Student: The target is a DUF4242 domain-containing protein from Gammaproteobacteria, possibly a single domain of it: MPMYVIEREVPGAHELTAEQLQEASRQSNAVRNELGSADLQWMHSYISEDKIYCVYIAKDTDIIQEHSRCLDIPISRVCRVGSVTNPTTGGA

The starting binder is a nanobody: EVQLVESGGGLVQPGGSLRLSCAASGFTFSKKFMSWVRQAPGKGLEWVAVISQDGGFIDYVDSVKGRFTISRDNAKKSLYLQMNSLRAEDTAVYYCARGRGVLAPLILYFAVRGQGTLVTVSS

The two are predicted to dock like this:
Amino acid sequence: MPMYVIEREVPGAHELTAEQLQEASRQSNAVRNELGSADLQWMHSYISEDKIYCVYIAKDTDIIQEHSRCLDIPISRVCRVGSVTNPTTGGA
Amino acid sequence: EVQLVESGGGLVQPGGSLRLSCAASGFTFSKKFMSWVRQAPGKGLEWVAVISQDGGFIDYVDSVKGRFTISRDNAKKSLYLQMNSLRAEDTAVYYCARGRGVLAPLILYFAVRGQGTLVTVSS
């Protein structure tokens, strides 16, 4: 299944507390279970100053859109990942 | 057609109480986080409270904690805001809004919201 990076415009995202992030994560997991967790695998998310970047492995972008609609959270960009590199790719 | 209709606003004295209601139609109410937001005269929109689908997660803006209580009745497709110990600064148009989950305090644009109900707290 393809990997995607999802950008979300969330001004002030860095101010989210651990409790708020925990609740957001629980709700994301519940929706993934409803939609079929085998078809939408959440890898992790990065919470920056005004953006949230979510990394998914998903059957298609439609299930990603539906997941976000169920949670009523924004998507500003959906990027399909072509390649992933790290220090090991270069022999580190 | 998605609709949210607020009611229960009015004129009340400081220290008084009001209960706002919001009737929802046109979507699966029980599957959505719901919020109350307000707009004071000449001010921007302010998030007031949010409640999860089953009520298991609730949060409030600090200025209303201990005074306001958000609740919902999924069978009646209704959202409520019990407002106690009202103050002049609570004067605003109150809107029922769908969505935004725990992000509601940060994302003040709500694509689905009602027309609002006016609450005036004045002697």
């Amino acid at each position: 299944m393809p990997m995607y990076v999802i950008e979300r415009e969330v001004p002030g995202a860095h101010e989210l507390t651990a409790e708020q992030l925990q609740e957001a994560s629980r709700q994301s997991n519940a929706v993934r279970n409803e939609l079929g967790s085998a078809d939408l695998q959440w890898m992790h998310s990065y919470i920056s100053e005004d953006k949230i970047y979510c990394v998914y492995i998903a059957k298609d972008t439609d299930i990603i859109q539906e997941h976000s609609r169920c949670l009523d959270i924004p998507i500003s960009r959906v990027c399909r990942v072509g390649s992933v590199t790290n220090p090991t790719t270069g022999g580190a | 057609e998605v609709q949210l209709v607020e009611s229960g606003g009015g004129l009340v004295q400081p220290g008084g109480s009001l209960r706002l209601s919001c009737a929802a139609s046109g979507f699966t109410f029980s599957k959505k986080f719901m919020s109350w937001v307000r707009q004071a005269p000449g001010k921007g929109l302010e998030w007031v409270a949010v409640i999860s689908q089953d009520g298991g997660f609730i949060d409030y803006v600090d200025s209303v904690k201990g005074r306001f209580t958000i609740s919902r009745d999924n069978a009646k497709k209704s959202l409520y805001l019990q407002m106690n110990s009202l103050r002049a600064e609570d004067t605003a148009v109150y809107y029922c809004a769908r969505g935004r989950g725990v992000l509601a305090p940060l994302i003040l644009y709500f694509a689905v919201r009602g027309q609002g109900t006016l609450v005036t707290v004045s002697s």

Where do they meet?

Tutor: The structures and binding changes here are computed predictions, with no measurement to confirm them. Numbering is sequential along each chain. The target offers a helical face carrying Gln20, Glu23, Ala24 and Gln27, and loops carrying nonpolar Val10, Leu16 and Ile73 and acidic Asp72. The binder meets the helix with Phe33 in CDR1, Phe57 and Asp59 in CDR2, and Val102 in CDR3. Its Leu103 and Leu106 cover the nonpolar patch, while its Lys32 and Arg100 engage target Asp72.

Student: Each mutant is compared with the parent, the best design so far. What does Phe57Ile do to the starting binder?

Tutor: It is predicted to impair binding. Phe57 rests against target Glu23, whose side chain has a nonpolar stem beneath its charge. The mutant cannot be placed reliably, so I can only infer that a flat ring covers this surface better than a smaller, branched group.

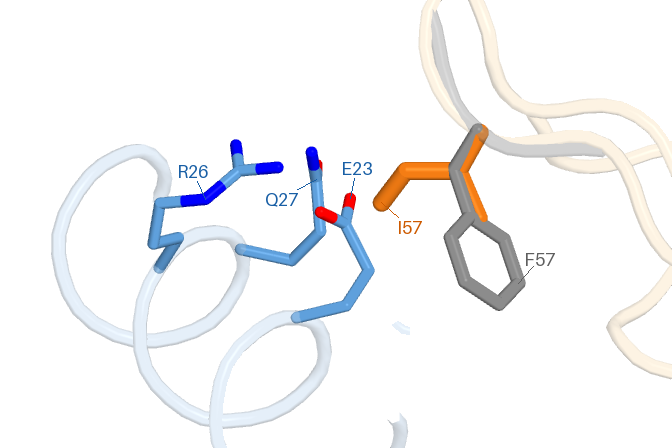
Phe57Ile is overlaid on the parent's pose near target Glu23, Arg26 and Gln27, with the old side chain gray, the new one orange and target residues blue. Each close-up shows one of several predicted models, with close polar atoms joined by dashes; only those that persist from model to model count as bonds in the text.

Student: What about Val102Glu?

Tutor: That edit is expected to reduce affinity. Valine sits against target Gln20, Glu23 and Ala24. The mutant's pose is uncertain, but glutamate would plausibly be costly to bury there, especially beside another negative charge.

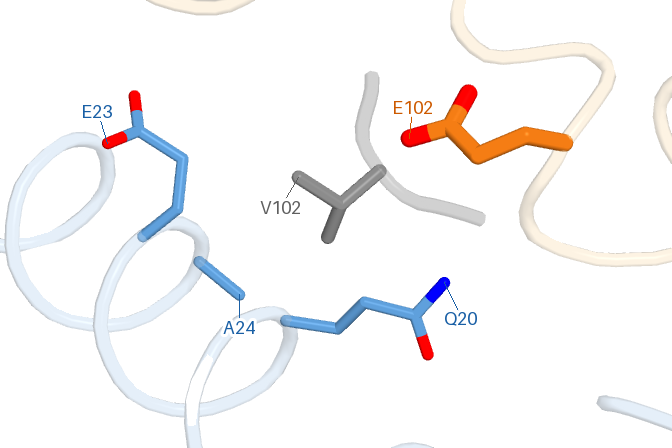
Val102Glu is laid onto the parent's pose beside target Gln20, Glu23 and Ala24.

Student: And Val102Met, at the same position?

Tutor: It too is predicted to impair binding, and no dependable pose emerges. Methionine is nonpolar like valine, but longer and more flexible, which suggests that the spot by target Ala24 selects for size and shape as well.

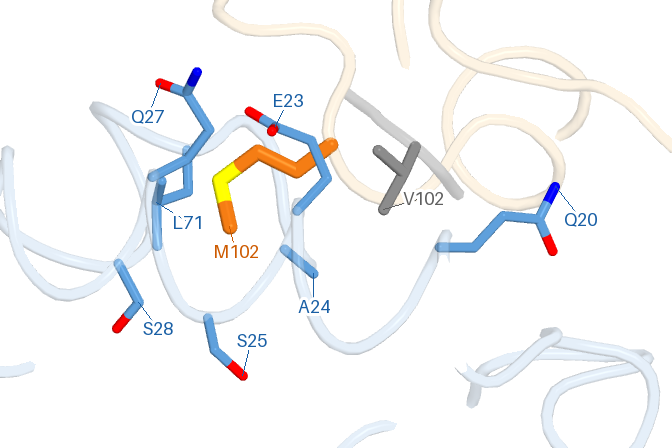
Val102Met is shown with target Gln20, Glu23, Ala24, Ser25, Gln27, Ser28 and Leu71.

Student: How does Gln53Thr in CDR2 fare?

Tutor: Reduced affinity is expected. Gln53 only grazes target Gln27, and the mutant's placement is unclear, so the contacts explain little. Threonine may be too short to reach the helix.

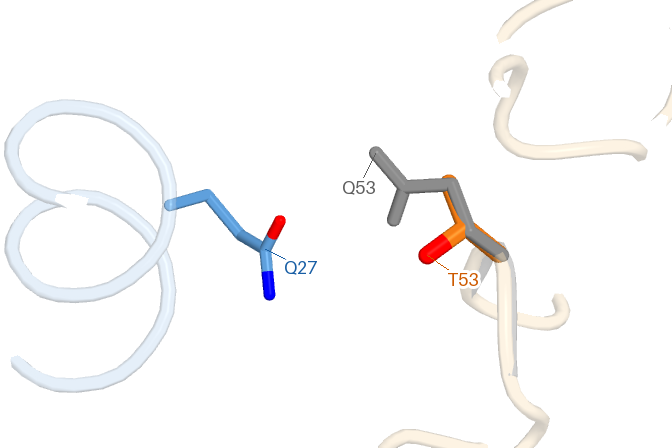
Gln53Thr is superimposed on the parent's pose near target Gln27.

Student: What happens with Leu106Ile in CDR3?

Tutor: The edit is predicted to impair binding. Leu106 lies against target loop residues Val10, Gly12 and Leu16. Isoleucine has the same atoms but branches nearer the backbone, which may spoil the fit, though there is no trustworthy pose to show it.

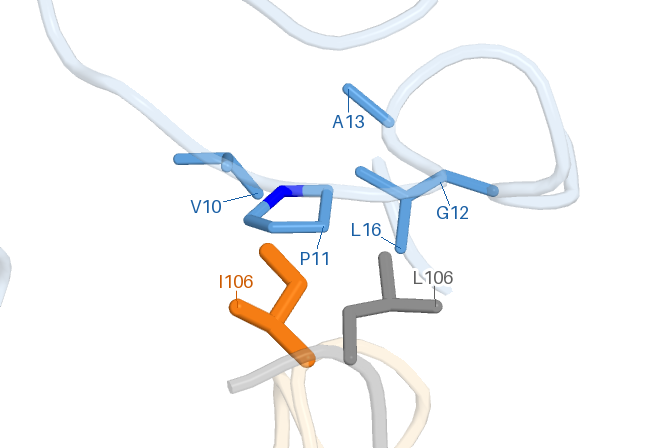
Leu106Ile appears with target Val10, Pro11, Gly12, Ala13 and Leu16.

Student: And Leu103Met?

Tutor: This edit is predicted to improve binding, and the mutant becomes the parent. Leucine touches target Val10, Leu16 and Ile73; methionine keeps the latter two and trades Val10 for Ile52, on a strand. Its unbranched chain seems to reach further into the nonpolar patch. Elsewhere, binder Gln53 gains a hydrogen bond to target Gln27, and binder Phe57 adds packing against target Glu19 and Gln20.

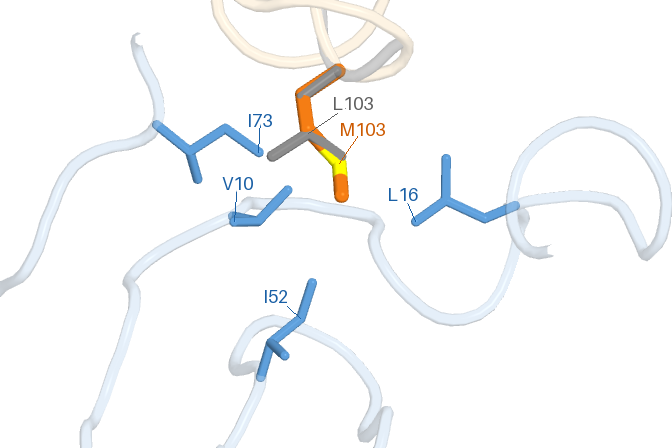
Leu103Met is shown among target Val10, Leu16, Ile52 and Ile73.

Student: With Met103 in place, what does Gln53Ser do?

Tutor: It is expected to reduce affinity sharply. In this parent, Gln53 hydrogen-bonds to target Gln27. The mutant has no reliable placement, but serine probably cannot span that gap, in keeping with the threonine result.

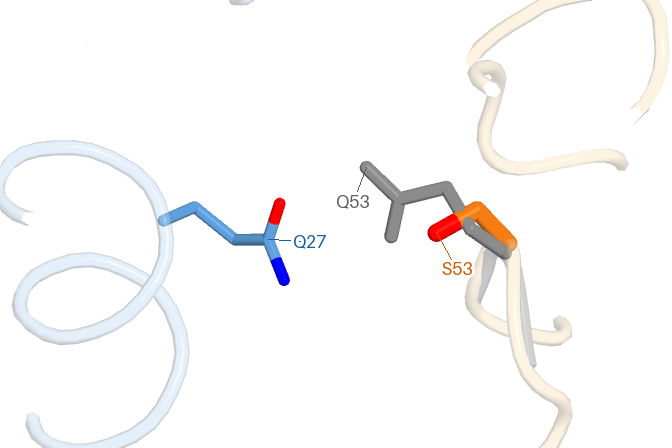
Gln53Ser is overlaid on the parent's pose beside target Gln27.

Student: What about Gly101Tyr in CDR3?

Tutor: The prediction is greatly impaired binding. Gly101 just brushes target Leu71, too slight a contact to explain this, and the mutant's pose is unresolved. The loop may need glycine's backbone freedom or lack room for a ring.

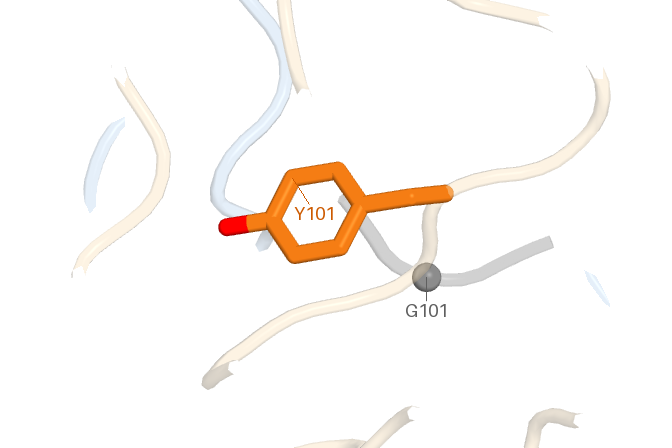
Gly101Tyr is laid onto the parent's pose, with no target residue close enough to draw.

Student: How does Arg100Pro compare with the parent?

Tutor: It is expected to enhance affinity, and it is carried forward with Met103. Arginine's hydrogen bond to the backbone of target Asp72 gives way to proline packing against target Ile73. Binder Arg98 gains a salt bridge to target Asp72, and binder Lys32 a hydrogen bond to the backbone of target Cys70. Binder Tyr109 also replaces binder Ile107 against target Pro74. Proline restricts the backbone, so it may hold CDR3 in a shape that suits this stretch of the target.

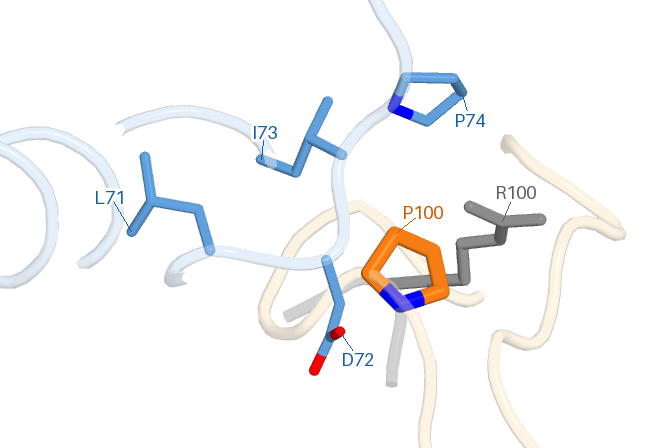
Arg100Pro appears beside target Leu71, Asp72, Ile73 and Pro74.

Student: What does Phe57Gly do in that parent?

Tutor: It is predicted to impair binding severely. Glycine removes the whole side chain that leans on target Glu23 and can loosen the backbone. Either could matter, and without a credible pose I cannot separate them.

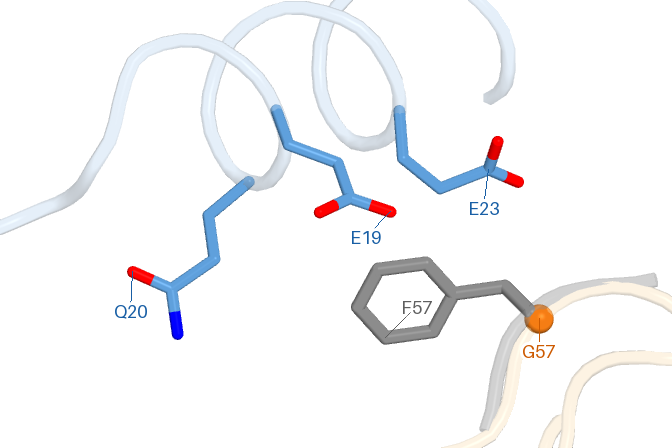
Phe57Gly is superimposed on the parent's pose near target Glu19, Gln20 and Glu23.

Student: And Ala111Pro in CDR3?

Tutor: Predicted binding is essentially unchanged, so the parent keeps alanine. Ala111 hardly reaches target Asp72, whereas proline packs against it. An added contact need not bring a net benefit.

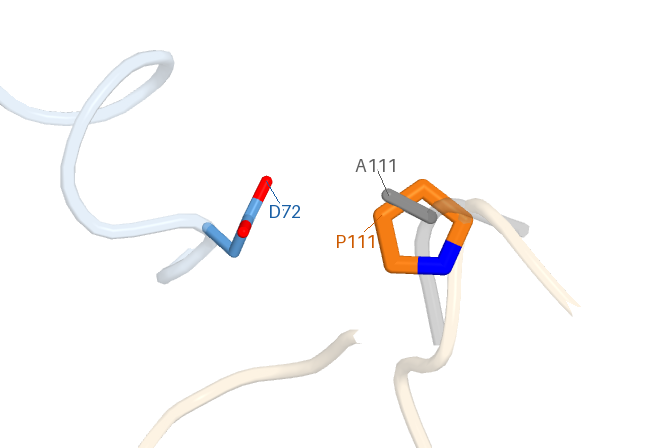
Ala111Pro is shown next to target Asp72.

Student: What happens with Val102Tyr?

Tutor: A large reduction in affinity is expected. Valine nestles against target Glu23 and Ala24 in this parent, while the mutant cannot be positioned with confidence. Glutamate, methionine and tyrosine differ in chemistry but are all larger than valine, so limited room is a reasonable inference.

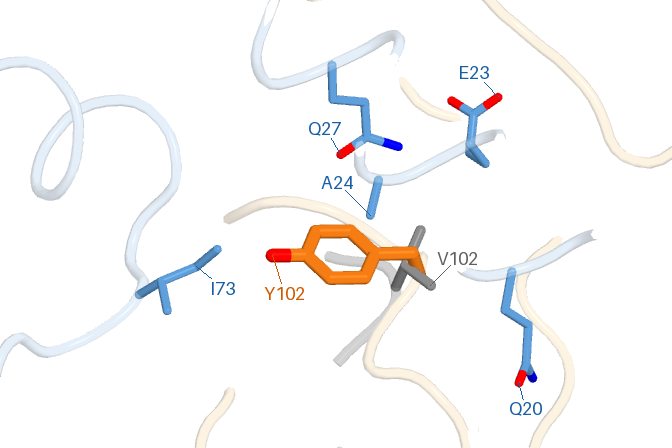
Val102Tyr appears with target Gln20, Glu23, Ala24, Gln27 and Ile73.

Student: How about Phe33Tyr in CDR1?

Tutor: That is predicted to impair binding. Both rings pack against target Glu23 and Gln27, and tyrosine adds a hydrogen bond to Glu23. However, binder Gln53 loses its hydrogen bond to target Gln27. The new bond may not repay that loss and the cost of taking a hydroxyl out of water.

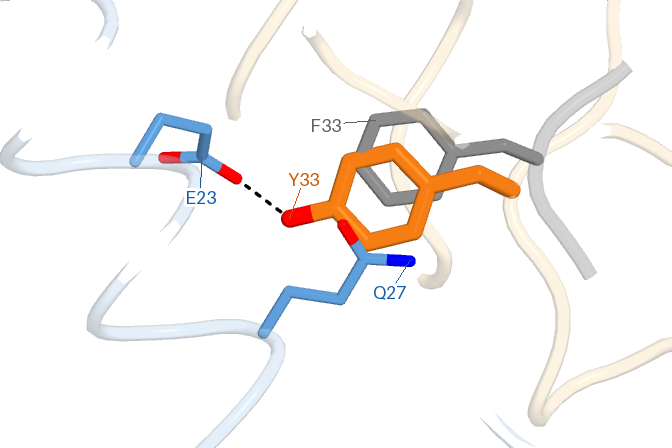
Phe33Tyr is shown against target Glu23 and Gln27.

Student: What does Pro100Lys do?

Tutor: It is expected to reduce affinity greatly. Lysine hydrogen-bonds to the backbone of target Asp72, as arginine does, but proline's packing against target Ile73 disappears, along with the contact between binder Tyr109 and target Pro74. Both long, positive side chains fall behind proline, suggesting that loop shape and packing matter more here than that bond.

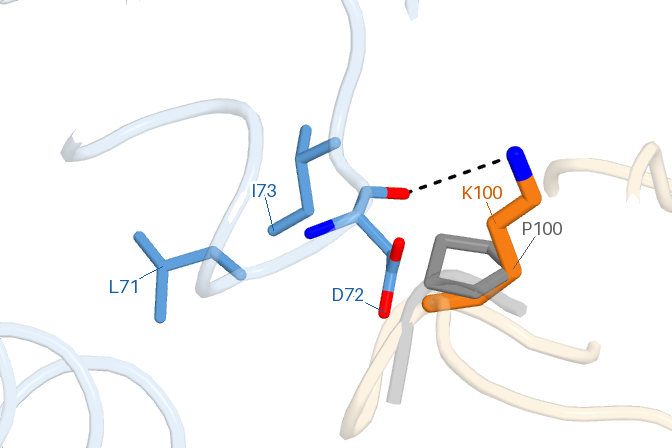
Pro100Lys appears near target Leu71, Asp72 and Ile73.

Student: And Lys32Leu in CDR1?

Tutor: Severely impaired binding is predicted. Lysine makes a salt bridge with target Asp72 and a hydrogen bond to the backbone of target Cys70. Leucine's side chain can make neither, and merely skims target Arg69 and Cys70.

The pose also shifts. Binder Phe33 and Phe57 leave target Glu23, and binder Gln53 loses its bond to target Gln27. Binder Phe33, Trp47 and Val50 find new contacts with target Val31, Glu23 and Gln27, respectively. I infer that Lys32 helps fix the binder's orientation.

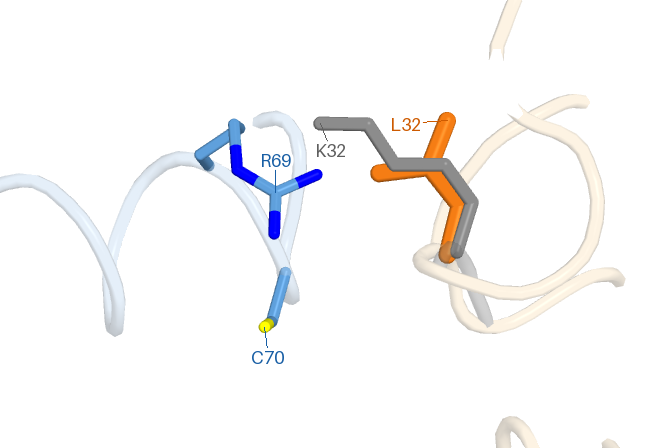
Lys32Leu is shown near target Arg69 and Cys70, with the parent laid onto the mutant's pose.

Student: What about Phe57Lys?

Tutor: It is expected to reduce affinity by a wide margin. Lysine could in principle pair with target Glu23, where the ring sits, but no convincing pose supports that. Together with isoleucine and glycine, it suggests that this position needs a broad packing surface, even beside an acidic residue.

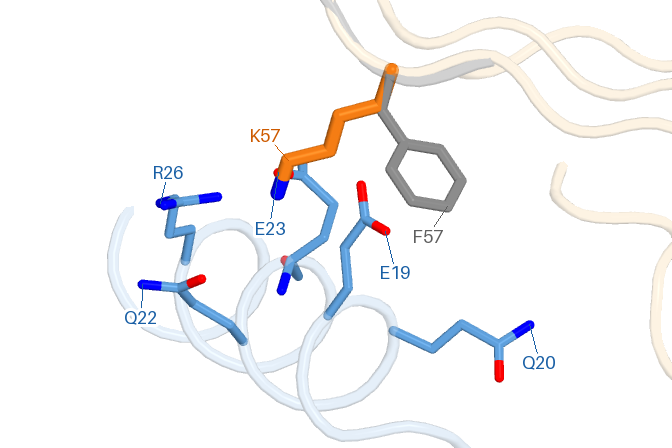
Phe57Lys is overlaid on the parent's pose near target Glu19, Gln20, Gln22, Glu23 and Arg26.

Student: How does Ala111Lys fare?

Tutor: The edit is predicted to impair binding. Alanine's marginal touch on target Asp72 is lost, and lysine makes no lasting contact with the target despite that nearby negative charge. So small a change in contacts does not explain the decline.

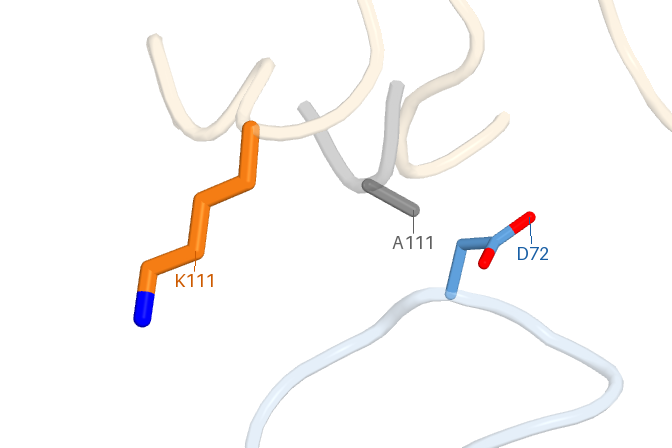
Ala111Lys appears with target Asp72.

Student: And Gln53Glu?

Tutor: This edit is expected to enhance affinity, and it is kept. The hydrogen bond to target Gln27 is replaced by a salt bridge with target Arg26. Unlike serine and threonine, glutamate preserves glutamine's reach, and the new pairing may outweigh its closeness to the like charge of target Glu23. Elsewhere, binder Lys31 gains packing against target Glu34, while binder Asp59 loses its hydrogen bond to target Gln20.

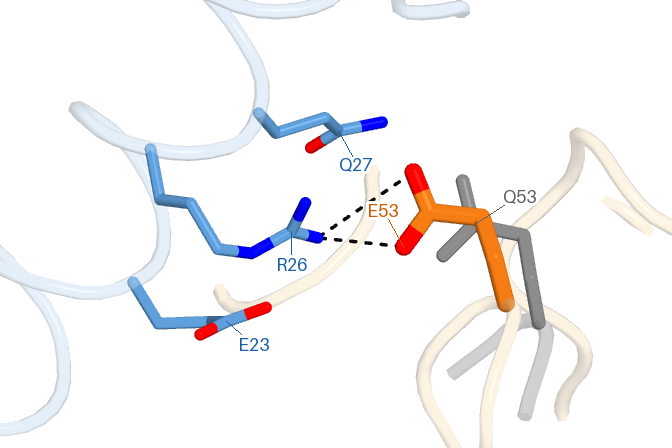
Gln53Glu is shown with target Glu23, Arg26 and Gln27.

Student: Which design comes out best overall?

Tutor: The one combining Gln53Glu, Arg100Pro and Leu103Met. Together these edits are predicted to improve binding greatly over the start, although confidence in the modelled interface is only moderate.

Its sequence is: EVQLVESGGGLVQPGGSLRLSCAASGFTFSKKFMSWVRQAPGKGLEWVAVISEDGGFIDYVDSVKGRFTISRDNAKKSLYLQMNSLRAEDTAVYYCARGPGVMAPLILYFAVRGQGTLVTVSS

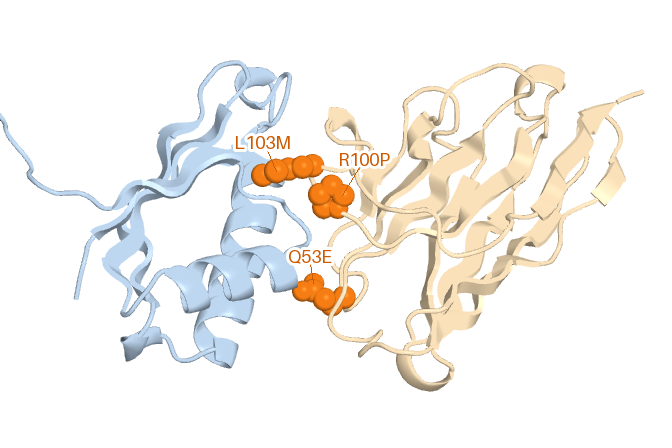
The whole final complex shows the target in pale blue and the binder in pale orange, with the side chains that differ from the start as orange spheres.

Student: So what does this target want from a binder?

Tutor: At the target's nonpolar patch of Val10, Leu16, Ile52 and Ile73, the predictions favor hydrophobic side chains of particular shapes: flexible methionine at binder position 103 and leucine at 106, supported by Ile107. Along the target helix from Glu19 to Gln27, they favor phenylalanine at binder positions 33 and 57 and compact valine at 102. Within CDR3, they prefer proline at 100 and glycine at 101, with Tyr109 resting on target Pro74.

Charge pairs complete the modelled interface: binder Lys32 and Arg98 with target Asp72, binder Glu53 with target Arg26, and binder Lys31 with target Glu34.

On the binder, the predictions argue against enlarging 101 or 102, shortening 53, removing the ring at 57, adding a hydroxyl at 33, moving the branch at 106 or making 32 nonpolar. They also disfavor lysine at 57, 100 and 111, where an acidic target residue nearby is not enough to make a positive charge useful.